Interviewer: Which surface of the target does this antibody Fv cover?

Designer: A patch of helices and neighbouring loops on a Thermobifida protein, the HTH-type transcriptional repressor KstR2 C-terminal domain-containing protein. Every structure and outcome here is a computed view of the interface, not a lab measurement.

Interviewer: The target sequence is: MPDRIGDNVEEHLHEVAVDVVVRTLVEPEEVAEHDRRRYRALFHALIEHGQRTGVFASRVSGDLVADFYLGSVRSLGVWCRPEAEDAPASIGQHYARRLLEGLRADAVGAR

The starting antibody, numbered sequentially along each chain, is: VH: QVQLQESGPGLVAPSQSLSITCTVSGFSLTSNVVNWVRQPPGKGLEWLGMININGQTNYNSALKSRLSISKDNSKSQVFLKMNSLHTDDTARYYCARLISSSFDYWGQGTTVTVSS VL: DIVLTQSPASLSASVGETVTITCRASGNIHDFLAWYQQKQGKSPQLLVYYASNLADGVPSRFSGSGSGTQYSLKINSLQPDDFGSYYCQHGFTLPYTFGGGTKLEIK

The two are predicted to dock like this:
Amino acid sequence: MPDRIGDNVEEHLHEVAVDVVVRTLVEPEEVAEHDRRRYRALFHALIEHGQRTGVFASRVSGDLVADFYLGSVRSLGVWCRPEAEDAPASIGQHYARRLLEGLRADAVGAR
Amino acid sequence: QVQLQESGPGLVAPSQSLSITCTVSGFSLTSNVVNWVRQPPGKGLEWLGMININGQTNYNSALKSRLSISKDNSKSQVFLKMNSLHTDDTARYYCARLISSSFDYWGQGTTVTVSS
Amino acid sequence: DIVLTQSPASLSASVGETVTITCRASGNIHDFLAWYQQKQGKSPQLLVYYASNLADGVPSRFSGSGSGTQYSLKINSLQPDDFGSYYCQHGFTLPYTFGGGTKLEIK
């Protein structure tokens, strides 16, 4: 929202969303799973904050959205074997972008 | 530049209703969230509720049955209504803008006294 | 509801001293903590948000720190204008709640 001062919820969620993907792809699975669990409450809180303010859409519960994202990230750790040095960050940016695009409030009448 | 200003009745009898208007300037209600907070004399702060950019409301559950928050975006006004007043509702009432889960600008507040 | 417990409830200090006020949350609030200053008869004013970010125009002698359930506001080199009441507030879940306040008085 262009006239908001100091609201960082989208930027903060983007950072956390990218970071959890990178950690999932770079770290041993035991460490990566620990990191995903540690971030879960923060992920839920950021999504629900954006939904309370109206920056994010409220069509589905924030808990469901957070768990869906983290489940998809866990699946990456099972099958994804990135070849390029910058692939984990690139994959993380892509995942985070899709999450944020799905959360943004739609035009009037799309609910 | 950013301003919020509350206007309320001052003195109200028990069992009646309270209506307070928050008039804002320097920002739009279509992209900013306004909250209501009260402070009884000599006591701390209590969050009452908020109205978001889409007009959806959240209320403190302890007070939800008696509160109503609405707004008029074109007039830059947010409205608080509280029913079934009792003397414990005596307080200074503030409206405040939400940013990053905190309140960066507050009105000067309006005192409401509930007394027979 | 998350309960915020501030300590101390009151504090006397002299100009030039450094003081620390603490806020303990009854559950993890993940840095969703703000600090406010309220002078007598005035509205609260935001000092710190997200635990450690100074609000615009707040002097650098103020600093916030902490994580999880334990947070602190530190005021270095107290000035005459710093005396008043201080409140913490969490924004993690609804309802938003405030600490009971800390009154900072001149010694």
């Amino acid at each position: 929202m262009p006239d908001r001062i100091g609201d960082n919820v989208e930027e903060h969620l983007h950072e956390v969303a990218v970071d959890v993907v990178v950690r999932t792809l770079v770290e041993p699975e035991e460490v990566a799973e620990h990191d995903r669990r540690r971030y879960r409450a923060l992920f839920h809180a950021l999504i629900e904050h954006g939904q309370r303010t109206g920056v994010f859409a409220s069509r589905v519960s924030g808990d469901l959205v957070a768990d869906f994202y983290l489940g998809s990230v866990r699946s990456l750790g099972v099958w994804c074997r990135p070849e390029a040095e910058d692939a984990p960050a690139s994959i993380g940016q892509h995942y985070a972008r899709r999450l944020l695009e799905g959360l943004r409030a739609d035009a009037v009448g799309a609910r | 530049q950013v301003q919020l200003q509350e206007s309320g009745p001052g003195l109200v009898a028990p069992s009646q209703s309270l209506s307070i208007t928050c008039t804002v300037s320097g920002f739009s209600l279509t992209s900013n969230v306004v909250n209501w907070v009260r402070q009884p004399p000599g006591k701390g702060l209590e969050w009452l509720g908020m109205i978001n950019i889409n007009g959806q409301t959240n209320y403190n559950s302890a007070l939800k049955s008696r509160l109503s928050i609405s707004k008029d975006n074109s007039k830059s006004q947010v409205f608080l209504k509280m029913n079934s007043l009792h003397t414990d509702d005596t307080a200074r009432y503030y409206c405040a803008r939400l940013i990053s889960s905190s309140f960066d600008y507050w009105g000067q507040g309006t005192t409401v006294t509930v007394s027979s | 509801d998350i309960v915020l417990t501030q300590s101390p409830a009151s504090l006397s200090a002299s100009v030039g001293e450094t003081v620390t006020i603490t806020c303990r949350a009854s559950g993890n609030i993940h840095d969703f903590l703000a600090w406010y200053q309220q002078k007598q008869g005035k509205s609260p004013q935001l000092l710190v948000y997200y635990a450690s970010n100074l609000a615009d125009g707040v002097p650098s002698r103020f600093s916030g720190s902490g994580s999880g359930t334990q947070y602190s506001l530190k005021i270095n080199s107290l000035q005459p204008d710093d005396f008043g009441s201080y409140y913490c507030q969490h924004g993690f879940t609804l309802p938003y709640t405030f600490g009971g306040g800390t009154k900072l008085e001149i010694k």

How do light F32I and light Y96F, in CDR-L1 and CDR-L3, look for binding?

Designer: Poor; predicted binding deteriorates. One removes a ring, the other a hydroxyl. Neither this candidate nor the start has a reliable pose, so contacts cannot explain it.

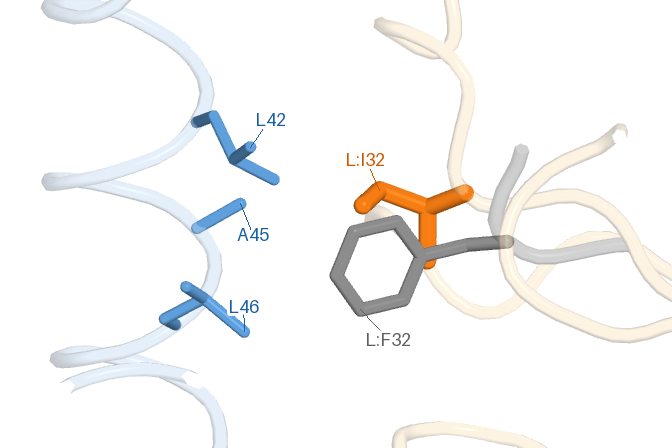
Light F32I near target L42, A45 and L46, with the old side chain gray, the new one orange and target residues blue. In every panel, a dashed line is a polar contact in that particular model; the discussion ignores those that don't recur across predictions.

Interviewer: How does light Y96Q affect the bound state?

Designer: It is predicted to destabilise it. A flexible amide replaces the aromatic ring, but the antibody's placement stays uncertain.

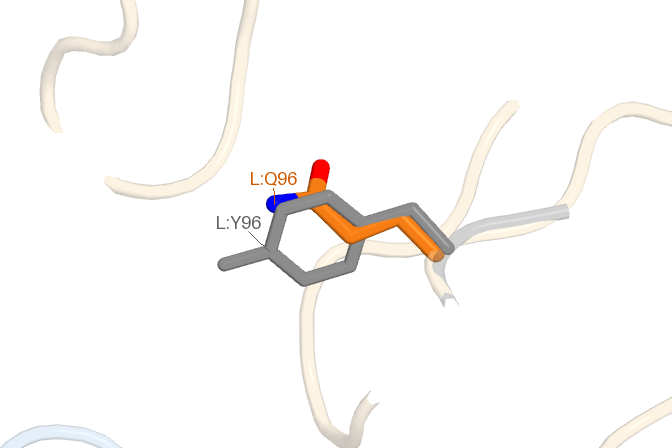
Light Y96Q, with the old binder laid onto the new pose and no target residue close enough to draw.

Interviewer: Is heavy I53G with heavy S101R worth synthesizing for tighter binding?

Designer: No, it is expected to bind worse. CDR-H2 loses a hydrophobic side chain and CDR-H3 gains a charge, with no dependable contacts to separate their effects.

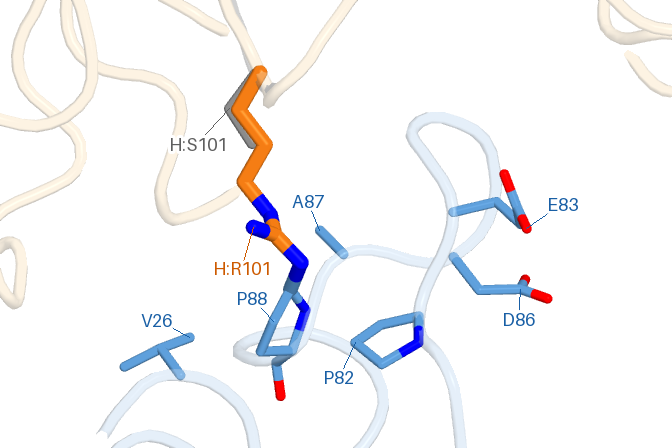
Heavy S101R near target V26, P82, E83, D86, A87 and P88, with the old binder laid onto the new pose.

Interviewer: Is binding worse or better with heavy N32G and heavy L98G?

Designer: Worse, as modelled. Glycines might loosen CDR-H1 and CDR-H3, though without a trustworthy pose that is conjecture.

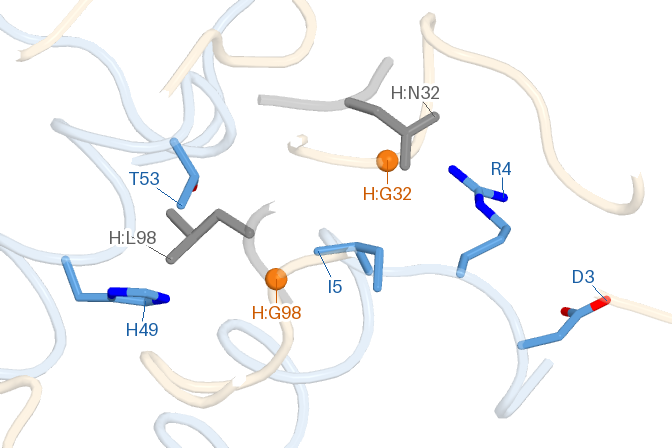
Heavy N32G and L98G near target D3, R4, I5, H49 and T53.

Interviewer: Would heavy S100R hurt the grip?

Designer: Yes, it is predicted to weaken it. A long, charged side chain replaces a small one in CDR-H3, and the pose remains unresolved. The start is still the working design.

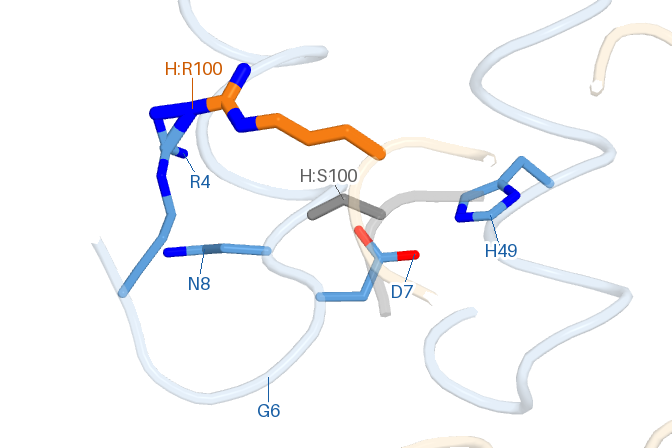
Heavy S100R near target R4, G6, D7, N8 and H49.

Interviewer: How would you classify heavy I99S with light H30T?

Designer: Affinity-enhancing, by prediction, and a credible pose appears. Heavy S99 in CDR-H3 grazes target N8, while light T30 in CDR-L1 rests against target A41. Smaller side chains may let the antibody settle closer, but neither edit can take sole credit. Both enter the working design.

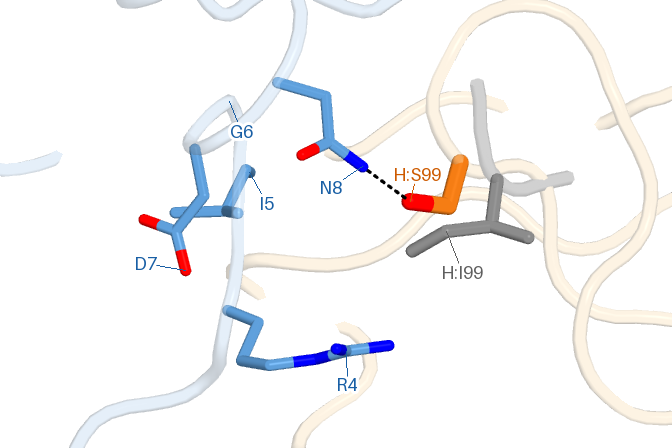
Heavy I99S near target R4, I5, G6, D7 and N8.

Interviewer: How do light F32N and light F92Y look?

Designer: Poor; computed binding falls. Light F32 lies against target L42, A45 and L46, a hydrophobic helical patch. Light F92 in CDR-L3 also contacts A45 and makes a backbone hydrogen bond to target R52. The candidate has no reliable pose, perhaps because both edits bring polar groups to a nonpolar surface.

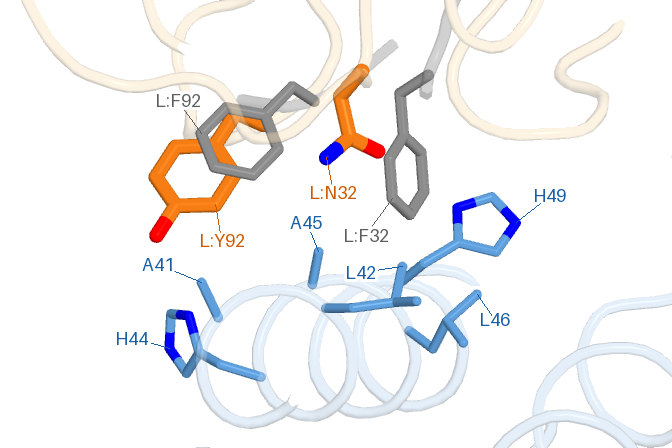
Light F92Y and F32N near target A41, L42, H44, A45, L46 and H49.

Interviewer: What do heavy N32L and heavy D104W do to the bound state?

Designer: They destabilise it in the prediction. Heavy N32 only brushes target D3 and I5, but heavy D104 in CDR-H3 forms a salt bridge with target R4. Tryptophan cannot supply that charge, which may be why the pose becomes uncertain.

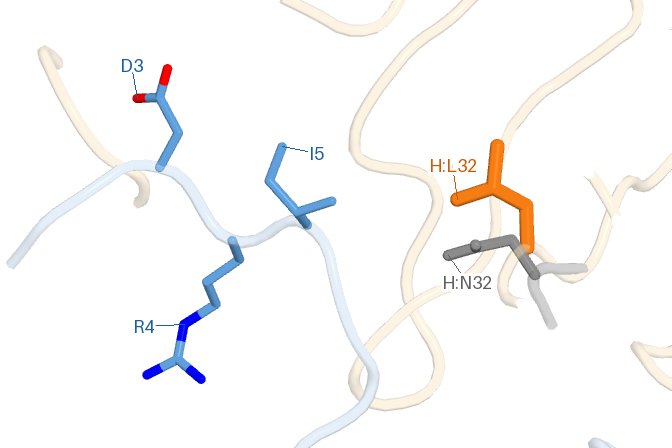
Heavy N32L near target D3, R4 and I5.

Interviewer: Is heavy F27Y with light L94T worth making?

Designer: No, it is expected to bind far worse. Heavy F27 in CDR-H1 just reaches target D3, while light L94 in CDR-L3 packs against target R52. No clear pose survives. Threonine may cover arginine's hydrocarbon stem less well, though the tyrosine could also contribute.

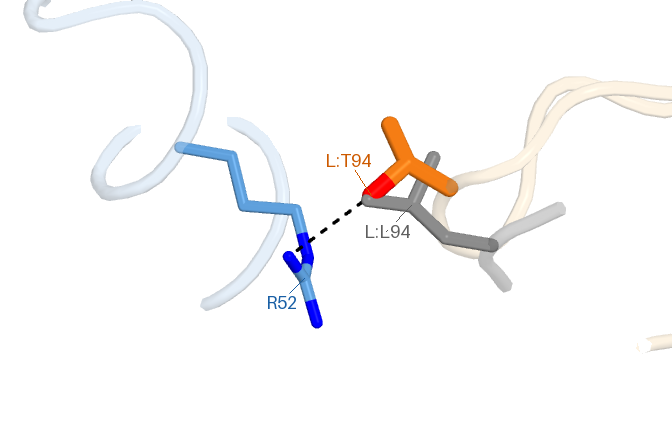
Light L94T near target R52.

Interviewer: Is binding worse or better with heavy N54F and light Y50H?

Designer: Far worse, as modelled, with no dependable pose. Heavy N54 in CDR-H2 skims target G54, and light Y50 in CDR-L2 both packs against and hydrogen-bonds to target H12. Phenylalanine might crowd the target loop, or histidine might place its polar atoms badly.

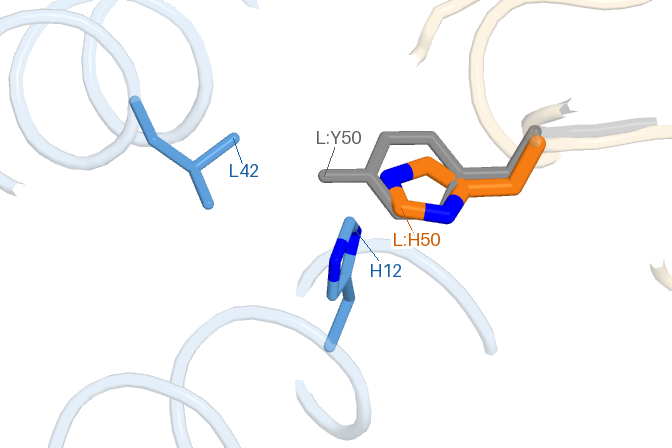
Light Y50H near target H12 and L42, with the variant laid onto the earlier design's pose.

Interviewer: Would heavy N32D with heavy D104L hurt the grip?

Designer: Yes, predicted binding weakens greatly and the pose is lost. Leucine cannot form the salt bridge to target R4, and the new aspartate could repel target D3. Both candidates that alter these positions suffer, but neither isolates one.

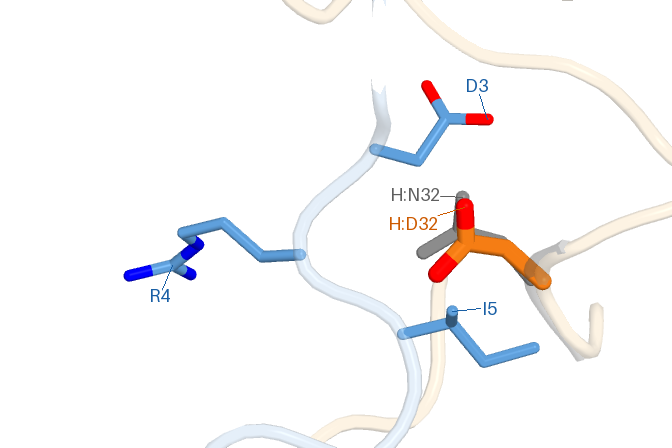
Heavy N32D near target D3, R4 and I5, with the variant laid onto the earlier design's pose.

Interviewer: How would you classify light Y50Q?

Designer: About neutral for predicted affinity. Glutamine keeps the hydrogen bond to target H12 while giving up tyrosine's packing, suggesting that the ring is dispensable. The working design keeps Y50.

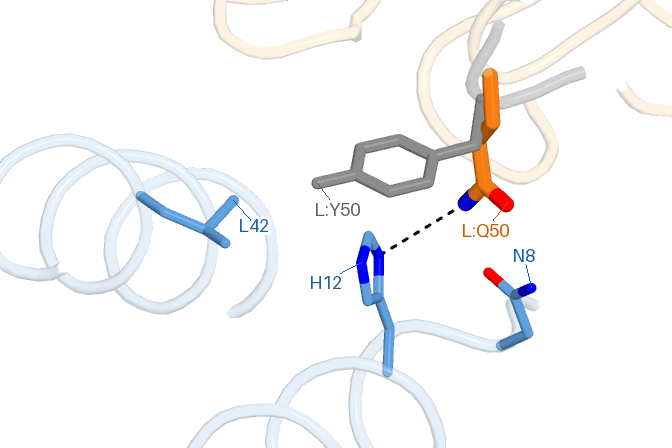
Light Y50Q near target N8, H12 and L42.

Interviewer: How do heavy I53V and light F32Y look?

Designer: Very poor; computed binding drops sharply and no convincing pose remains. Heavy I53 packs on target G54, and its backbone hydrogen-bonds to that of target T53. Valine could keep that bond but offers less surface, while tyrosine brings a hydroxyl to the hydrophobic patch under light F32. Either could matter.

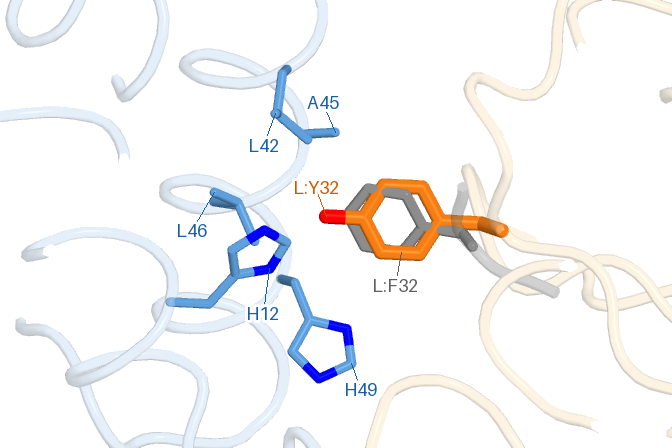
Light F32Y near target H12, L42, A45, L46 and H49.

Interviewer: What does light F32N alone do to the bound state?

Designer: It strongly destabilises the modelled complex. The packing on target L42, A45 and L46 gives way to an uncertain pose. This edit suffices to do the damage, probably because a small polar amide covers those hydrophobic residues poorly.

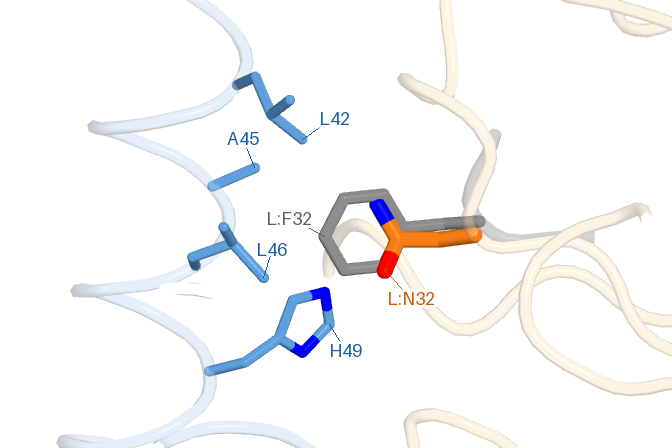
Light F32N near target L42, A45, L46 and H49, with the variant laid onto the earlier design's pose.

Interviewer: Is light T93S worth synthesizing?

Designer: Likely yes; predicted binding improves. Threonine and serine both make only glancing contact with target R52, so local contacts do not explain it. Elsewhere, heavy N32 gains a hydrogen bond to the backbone of target G6, so removing a methyl from CDR-L3 may subtly reseat the antibody. The edit joins the working design.

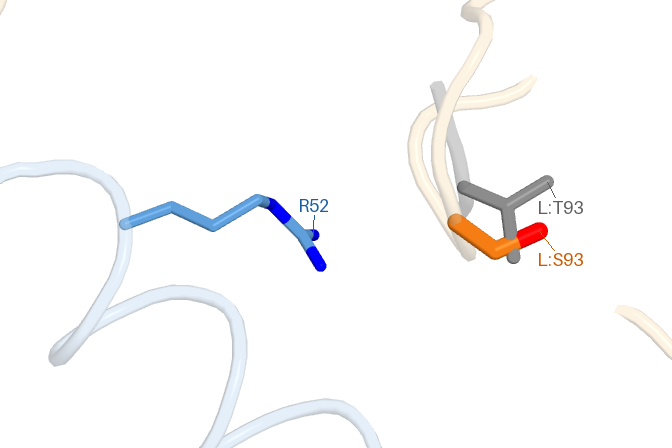
Light T93S near target R52.

Interviewer: Is binding worse or better with light F32L and light Y50Q?

Designer: Better, by prediction. Leucine keeps the packing on target L42, though not on A45 or L46. Light Y50 only packs on target H12 in the current working design, whereas glutamine both packs and hydrogen-bonds. Heavy S101 loses a hydrogen bond to target H49. Y50Q alone is neutral in the earlier background, so the gain could come from leucine, the pairing or the changed surroundings. Both edits are kept.

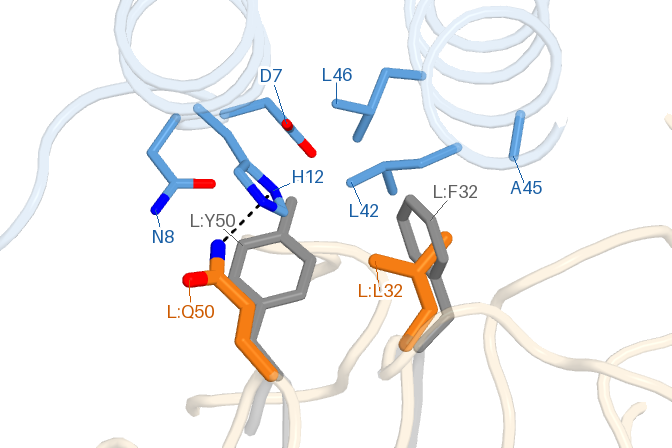
Light F32L and Y50Q near target D7, N8, H12, L42, A45 and L46.

Interviewer: Which design is best overall?

Designer: That one, carrying heavy I99S and light H30T, F32L, Y50Q and T93S. Its predicted binding is far better than the start's, with moderate confidence in the interface. Its sequence is: VH: QVQLQESGPGLVAPSQSLSITCTVSGFSLTSNVVNWVRQPPGKGLEWLGMININGQTNYNSALKSRLSISKDNSKSQVFLKMNSLHTDDTARYYCARLSSSSFDYWGQGTTVTVSS VL: DIVLTQSPASLSASVGETVTITCRASGNITDLLAWYQQKQGKSPQLLVYQASNLADGVPSRFSGSGSGTQYSLKINSLQPDDFGSYYCQHGFSLPYTFGGGTKLEIK

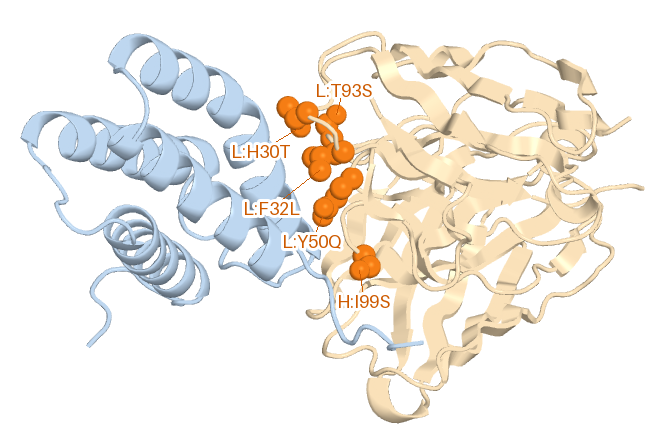
The final complex, with the target pale blue, the binder pale orange and side chains that differ from the start as orange spheres.

Interviewer: What does this target want from a binder?

Designer: The predictions favor nonpolar cover for target A41, L42 and A45, supplied by light T30, L32 and F92. At light 32, leucine fits and asparagine does not. Hydrophobic character is no guarantee, since isoleucine fares worse in an early pairing.

They also favor hydrophobic packing around target H49 to G54: heavy L98 on H49, heavy M50 and light L94 on R52, heavy V33 on T53 and heavy I53 on G54. Heavy N52 and I53 add hydrogen bonds to the target's backbone there.

Neutral polar groups suit the rest, with heavy N32 bonding to the backbone of target G6, heavy S100 to target N8 and light Q50 to target H12. Small serines are favored at light 93 and, on paired evidence, heavy 99.

The predictions argue against arginine at heavy 100 and, less firmly, against replacing heavy N32 and D104 together, although the D104 salt bridge is not among the final contacts.